# Substitutions in a minibinder against a universal stress protein

The binder covered a surface of a universal stress protein from Enterobacterales made up of the edge of a β-strand near the C-terminus and the helices and loops on either side. The strand offered backbone hydrogen bonds, and its surroundings mixed aliphatic side chains with polar and charged ones.

Target sequence: MSLYSHVLVLIQGKTDGLGLIQHAARLAGVLPVQITLVHISEDYREMNYVSDARMDDNVSADLIQAKALFSELVRSVNVPVKTRELVTLNRFEDVEKCISSLGVDLVLAGHRNRWLGQISSDSMEYVNHLNVDVLIKHIDGKK

Starting minibinder, 90 residues: GEYRYPIPEVNFLVVNLGKGKKVVAMMKDGKLKIYKVDDSDDPIKISKEEIKVIKKIIEALIDEDDEDLKEVIVIKDGKVELFDEDDLNN

Predicted structure:
């Protein structure tokens, strides 16, 4: 049995997504892994901390943007990629649910060295809290 | 959350070995380095087969300019062990 079979790629937008999906595709070239691409939207948390106040129009706009992003990213690679939008109030719990329901055994996420407490903090929370292996790609602005 | 690891400026893989034991593998200065990142006193055993897979995974993320990928460094219990690619095939 192979060490890994299913990679979950966690992205926040196009800037990290282009690099991450390309490297996920390369990983699928050297390991027999399935790729699921998950876009994480956290704007929902601001719209929902007022009780039952759901801003359906804002959620719909985010979903349309996520679908356009997915289409662009999936077209950029030549391997099968499944996609899922994750709109979440608790990113780590919802990512853990994804991992369990999909049978994910490797998580790929991005890390940036330029902003304290943003992407790197989120990625280290995955490292600290997830029971699956986590592959962190350093993302800079250079090729 | 507080960081439990240094945040490297390179790609890295966290491998969960069970029972709260974790290692972090990364390429640094053209060498694969593996760090113990739990509070355990126990030495961490990583097989040569596991090191090969870790290297393949990290190499798949490496951009074209990294020419020093031929060496593997394993750190067990604060001690550095070096492996090259030929040793990994044994």
């Amino acid at each position: 049995m192979s060490l890994y079979s299913h990679v979950l790629v966690l992205i926040q937008g196009k800037t990290d997504g282009l690099g991450l999906i390309q490297h996920a595709a390369r990983l699928a070239g050297v390991l027999p892994v399935q790729i699921t691409l998950v876009h994480i939207s956290e704007d929902y948390r601001e719209m929902n901390y007022v009780s039952d106040a759901r801003m359906d129009d804002n959620v719909s706009a985010d979903l349309i943007q996520a679908k356009a992003l997915f289409s662009e990213l999936v077209r950029s690679v030549n391997v099968p990629v499944k996609t899922r939008e994750l709109v979440t109030l608790n990113r780590f719990e919802d990512v853990e649910k994804c991992i369990s329901s999909l049978g994910v055994d490797l998580v790929l996420a991005g890390h940036r060295n330029r902003w304290l407490g943003q992407i790197s903090s989120d990625s280290m929370e995955y490292v600290n809290h997830l029971n699956v292996d986590v592959l962190i790609k350093h993302i800079d602005g250079k090729k | 959350g507080e960081y439990r690891y240094p945040i490297p400026e390179v790609n890295f893989l966290v491998v969960n070995l069970g029972k709260g034991k974790k290692v972090v593998a990364m390429m640094k200065d053209g060498k694969l380095k593996i760090y113990k990142v739990d509070d355990s006193d126990d030495p961490i055993k990583i097989s040569k087969e596991e090191i090969k897979v870790i290297k393949k995974i990290i190499e798949a993320l490496i951009d074209e300019d990294d020419e020093d990928l031929k060496e593997v460094i394993v750190i067990k219990d604060g001690k550095v062990e070096l492996f090259d690619e030929d040793d990994l095939n044994n």

The binder's first strand paired with target Val134 and Ile136, while its first helix lay against target Leu3, Tyr4, Leu27 and Leu31. All structures and binding effects described here were computed predictions, not measurements. Each step made one or more substitutions in the incumbent, the best binder so far, and was judged against it.

## 1. Glu50Arg

Glu50, in the binder's first helix, had no persistent contact with the target. With arginine there, the design ranked far better and became the incumbent. Arg50 lay against target Leu3 and formed a salt bridge with target Asp133. Reversing the charge near that carboxylate probably helped, although the binder also shifted, so the gain may not have been purely local.

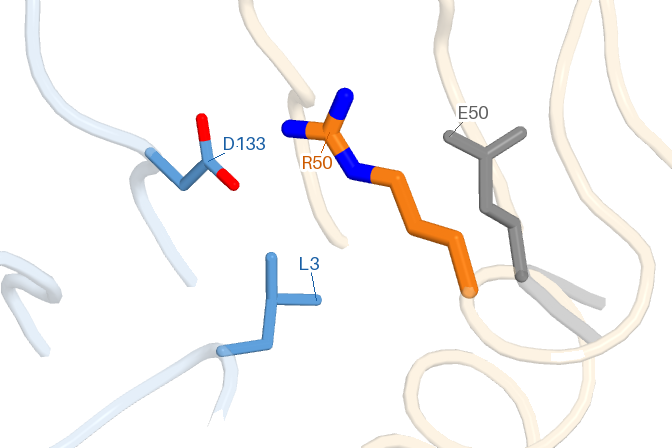
Glu50Arg beside target Leu3 and Asp133, with the old side chain in gray, the new one in orange and target residues in blue. Here and below, any dashes link polar atoms that lie close in one sampled model; the text goes by what most predictions agree on, which may be fewer bonds.

## 2. Ile57Val

Further along the helix, Ile57 nestled among target Tyr4, Leu27, Leu31 and Leu135. Valine left predicted affinity about the same, and the incumbent stayed. The shorter side chain lost Leu31 but kept the other partners, which apparently sufficed.

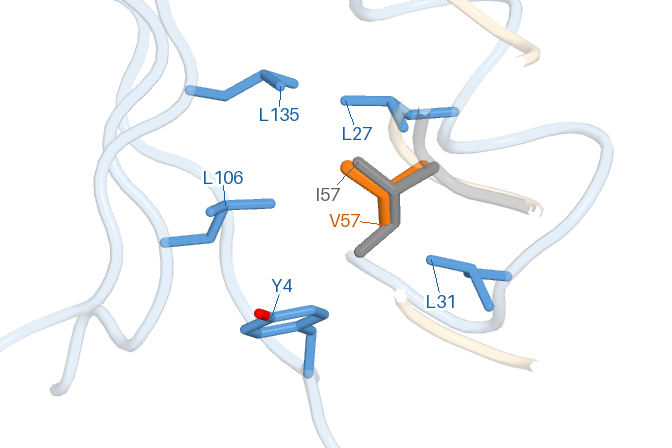
Ile57Val among target Tyr4, Leu27, Leu31 and Leu135.

## 3. Glu9Tyr

In the incumbent, Glu9 sat in the loop before the first strand without a stable target partner. The modelled interface improved with tyrosine, and the substitution was carried forward. Tyr9 rested against target His111 and His138, suggesting that an aromatic ring gave these histidines a better packing surface than a flexible acid had.

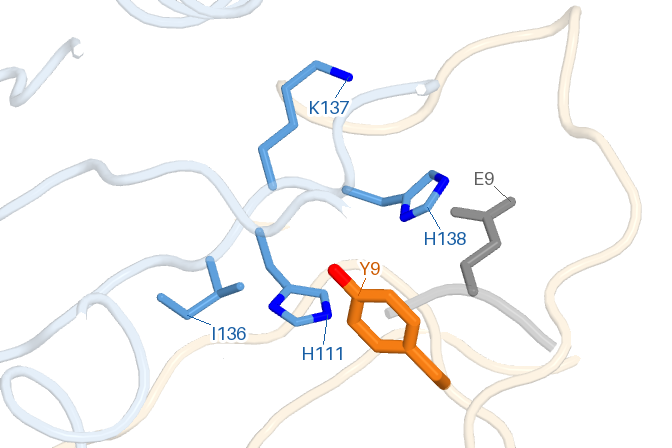
Glu9Tyr near target His111 and His138, with the old binder laid onto the new pose.

## 4. Asn11Val/Ile57Val

Asn11, in the first strand, touched target Lys137 and hydrogen-bonded to the backbone of target His138, while Ile57 still occupied its hydrophobic patch. The double variant ranked better and replaced the incumbent.

Val11 only grazed the target, but binder Val10 gained a backbone hydrogen bond with His138. Val57 gave up target Leu31, which binder Val53 now reached, and binder Tyr9 lost target His111. Since Ile57Val alone had been neutral in an earlier background, Asn11Val was the likelier cause, perhaps because β-branched valine favors an extended strand.

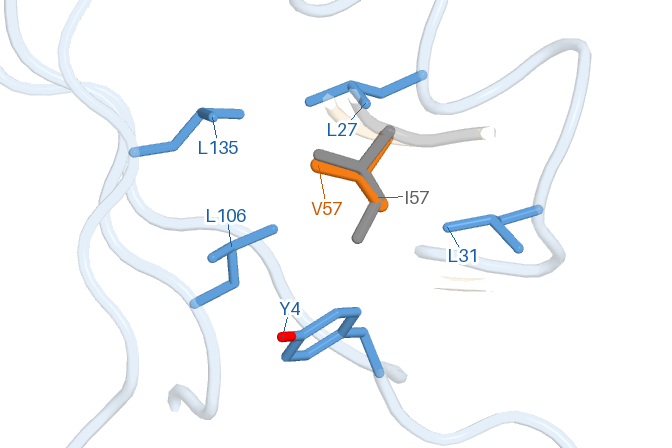
Ile57Val, one substitution of the pair, with target Tyr4, Leu27, Leu31 and Leu135.

## 5. Val53Asn/Ala60Phe

On the first helix, Val53 contacted target Leu3, Tyr4 and Leu31, and Ala60 lay against target Arg26, bonding to it through the backbone. Predicted affinity decreased sharply, and the pair was discarded. Asn53 retained only Leu3. Phe60 kept the backbone bond and met target Val30, while binder Val57 lost target Leu135. A polar amide in a hydrophobic patch, a bulky ring under the helix, or both could have been responsible.

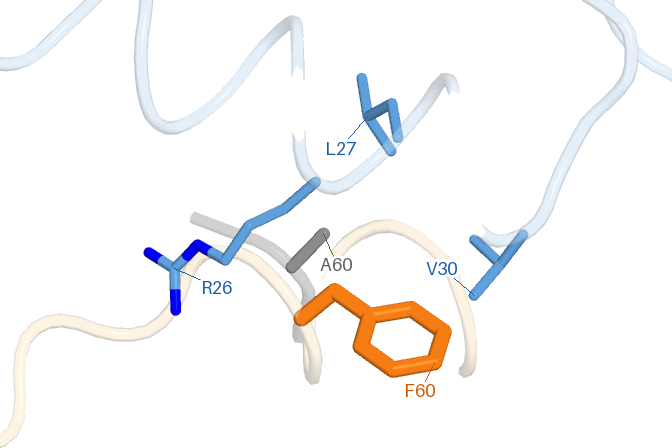
Ala60Phe beside target Arg26, Leu27 and Val30.

## 6. Val15Lys

Val15, in the first strand, rested on target Asp133. The lysine variant was a far poorer predicted binder and was dropped. Lys15 formed no salt bridge with the aspartate, bonding to it through its own backbone and also to the backbone of target Val127 and Leu130. The binder shifted, and pairing with target His138 and Ile136 passed from binder residues 10 and 12 to 9 and 11. This slip in strand register probably explained the loss.

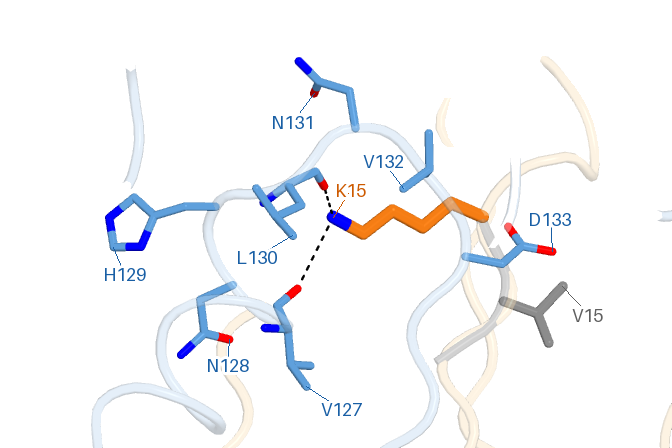
Val15Lys with target Val127, Leu130 and Asp133.

## 7. Gly20Lys/Lys22Arg

Loop residue Gly20 had no regular target contact, whereas Lys22, in the second strand, hydrogen-bonded to the backbone of target Val127 and Asn128. The ranking hardly moved, so the incumbent stood. Lys20 found no partner, and Arg22 kept the bond to Val127 while leaning on Asn128. One long, basic hydrogen-bond donor seemed able to replace another.

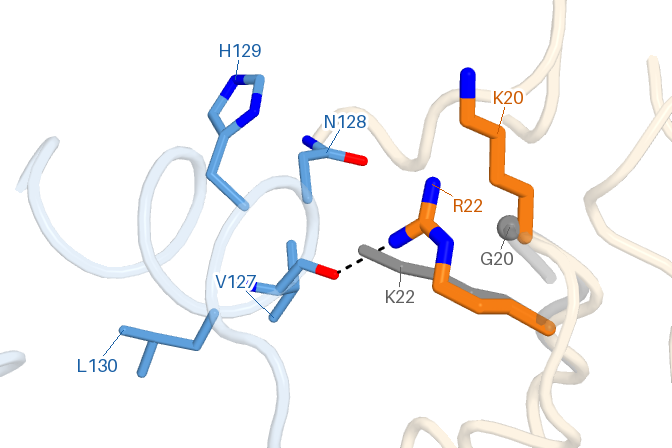
Gly20Lys/Lys22Arg with the target segment from Val127 to Leu130.

## 8. Glu71Gly

Glu71, in the fourth strand, hydrogen-bonded to target Asn113 and also touched target His138. Removing the side chain made little difference to predicted affinity, and glycine was not adopted. Its backbone bonded to His138, which may have offset the lost contacts, or those contacts may have been worth little.

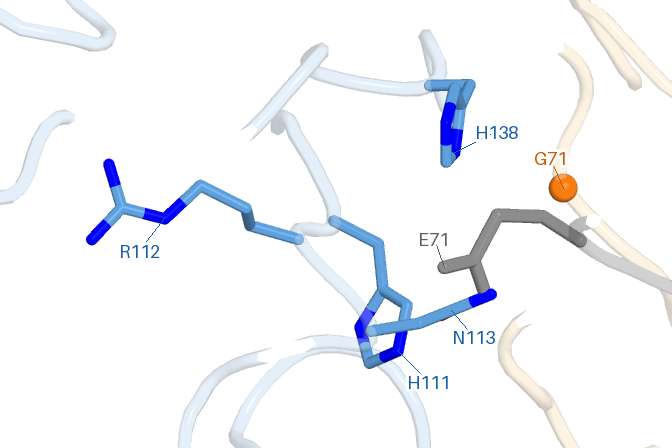
Glu71Gly near target Asn113 and His138.

## 9. Asn16Ser/Asp65Tyr

Asn16, in the first strand, bonded to the backbone of target Val132 and, through its own backbone, to target Asp133. Loop residue Asp65 had no settled contact. The pair ranked worse and was set aside. Ser16 preserved those bonds and Tyr65 engaged nothing, so local contacts did not explain the result. Elsewhere, binder Phe12 and Val53 lost some packing, but neither substitution could be singled out.

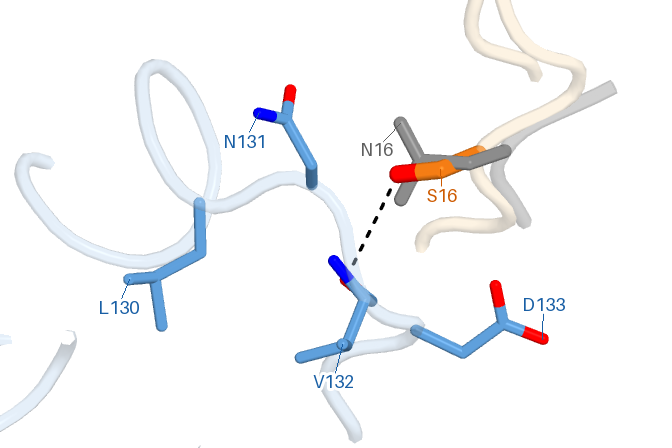
Asn16Ser beside target Asn131, Val132 and Asp133.

## 10. Val14Tyr

Val14, in the first strand, paired with the backbone of target Val134 and touched target Val127. With tyrosine the modelled interface deteriorated, and valine was retained. Tyr14 kept these contacts and added target Ile136, but binder Phe12 lost Val127, and binder Tyr9 and Glu71 lost target His138. The larger ring may have made room for itself at the expense of packing elsewhere.

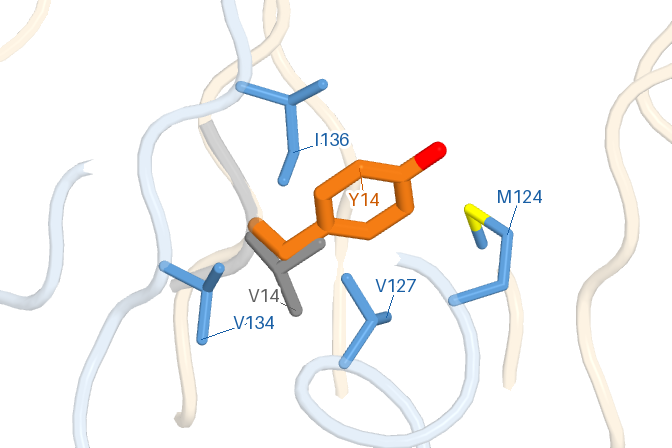
Val14Tyr among target Met124, Val127, Val134 and Ile136.

## 11. Phe12Leu

On the same strand, Phe12 spanned target Val127 and Ile136 and paired with the latter's backbone. Leucine decreased predicted affinity and was not kept. It maintained both kinds of contact with Ile136 but fell short of Val127, suggesting that the ring's reach mattered as well as its hydrophobicity.

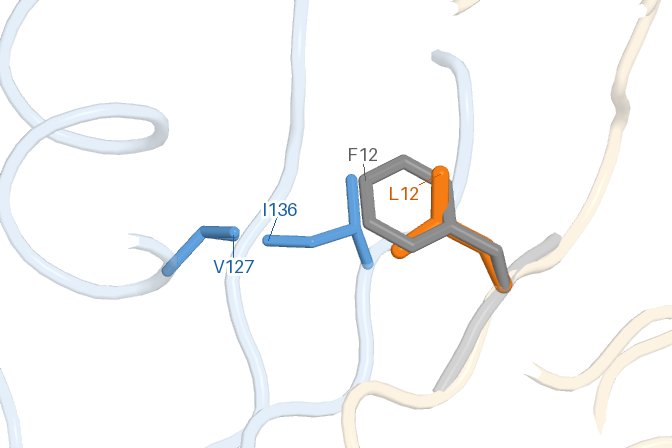
Phe12Leu with target Val127 and Ile136.

## 12. Leu13Asp

Leu13, on the strand's other face, lay against target Leu135. The aspartate variant ranked far worse, leaving the incumbent in place. Asp13 touched target Val127 instead, and the backbone bonds from binder Val10 and Phe12 to target His138 and Ile136 disappeared. The cost of burying a carboxylate against leucine probably disrupted the pairing.

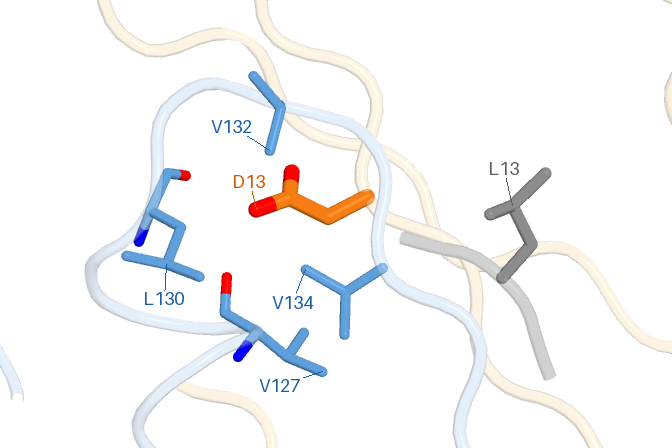
Leu13Asp near target Val127, Leu130, Val132 and Val134, with the old binder laid onto the new pose.

## 13. Val80Ser

Val80, in the fifth strand, touched target Val127 and bonded through its backbone to target Asn128. Serine gave a poorer predicted binder and was rejected. It made no lasting target contact, and binder Phe12 also lost Val127. A small polar side chain was presumably unable to sustain this hydrophobic cluster.

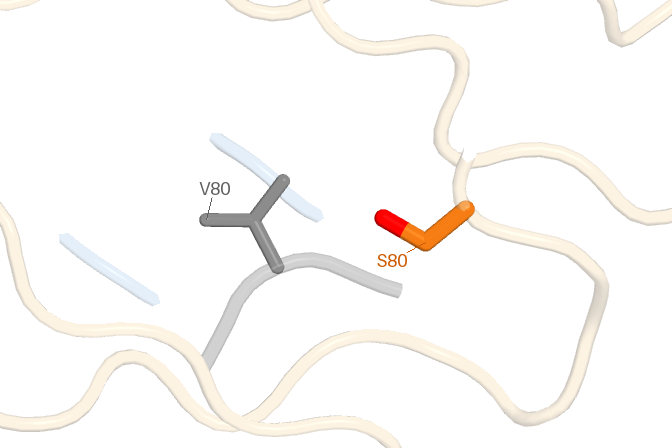
Val80Ser, with the old binder laid onto the new pose and no target residue close enough to be drawn.

## 14. Ile62Leu

Ile62, in the loop after the first helix, used its backbone to hydrogen-bond to target Arg26. The leucine variant ranked about level with the incumbent, which remained. The bond persisted, as might be expected of an interaction that did not involve the binder's side chain.

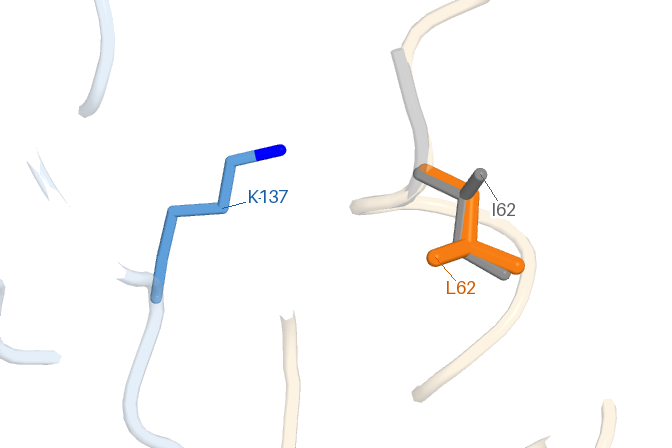
Ile62Leu near target Lys137.

## 15. Lys22Arg/Glu71Ser

Lys22 bonded to the backbone of target Val127 and Asn128, and Glu71 engaged target Asn113 and His138. Replacing both left predicted affinity essentially unchanged, and neither substitution was carried forward. Arg22 behaved as in step 7, while Ser71 touched and hydrogen-bonded to His138. Together with step 8, this suggested that position 71 did not need an acid.

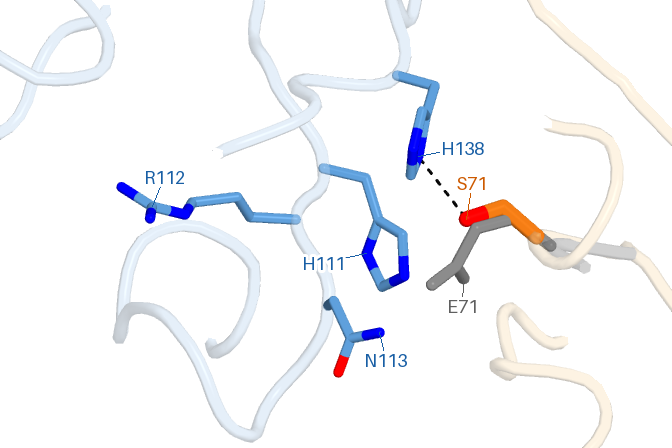
Glu71Ser near target Asn113 and His138.

## 16. Lys22Thr/Lys56Arg

Lys22 again began with its bonds to the target backbone, while Lys56, in the first helix, only brushed target Val30. The modelled interface deteriorated, and the incumbent held. Arg56 lay against Val30 and bonded to its backbone, but Thr22 had no consistent target contact. Lost reach at position 22 was a plausible cause, given the tolerance for arginine there, although neither substitution was tested alone.

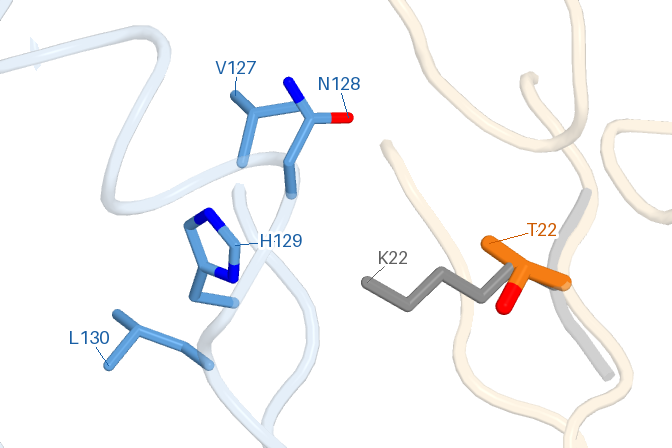
Lys22Thr with the target segment from Val127 to Leu130.

## 17. Val10Asn

Val10, just before the first strand, shared a backbone hydrogen bond with target His138. Asparagine ranked about the same and was not adopted. The bond survived, so the main chain appeared to matter more here than the side chain.

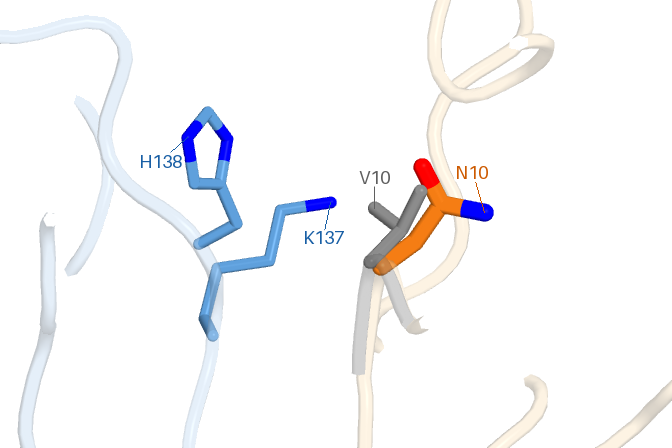
Val10Asn beside target Lys137 and His138.

## What the target wanted from a binder

The best design was the incumbent from step 4, carrying Glu9Tyr/Asn11Val/Glu50Arg/Ile57Val. It ranked far better than the start, and its interface was predicted with confidence.

Final sequence: GEYRYPIPYVVFLVVNLGKGKKVVAMMKDGKLKIYKVDDSDDPIKISKERIKVIKKVIEALIDEDDEDLKEVIVIKDGKVELFDEDDLNN

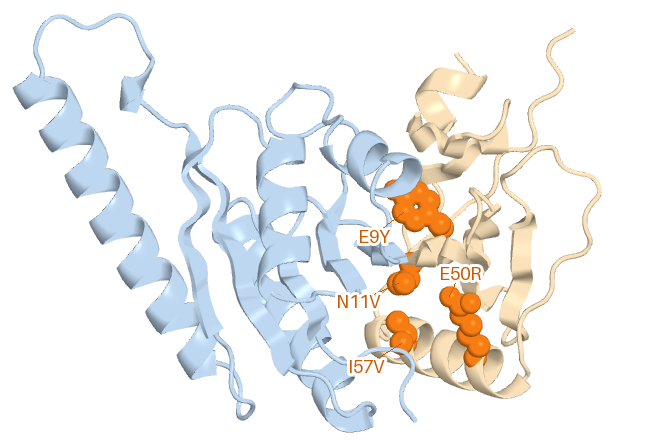
The whole final complex, with the target in pale blue, the binder in pale orange and the side chains that differ from the start as orange spheres.

The predictions favored binder residues 10 to 16 running in register along target Val132 to His138, with hydrophobic packing on both sides. On one side, binder Phe12, Val14 and Val80 gathered around target Val127, with an aromatic ring preferred at 12 and compact nonpolar side chains at 14 and 80. On the other, binder Leu13, Val53 and either valine or isoleucine at 57 covered the patch formed by target Leu3, Tyr4, Leu27, Leu31 and Leu135.

Around this core, the models favored a binder with tyrosine at 9, valine at 15 and probably at 11, and apparently a long basic side chain at 22. Arginine was strongly preferred to glutamate at 50, although the final model retained only its contact with target Leu3, without the salt bridge. Binder positions 10, 20, 62 and 71 tolerated the replacements tried.

The predictions argued against aspartate at binder position 13, lysine at 15, a bulky ring at 14, leucine at 12 and serine at 80, and against the pairs Val53Asn/Ala60Phe, Asn16Ser/Asp65Tyr and Lys22Thr/Lys56Arg. Among single substitutions, the largest predicted losses came when a charge entered the first strand and its backbone pairing was disturbed.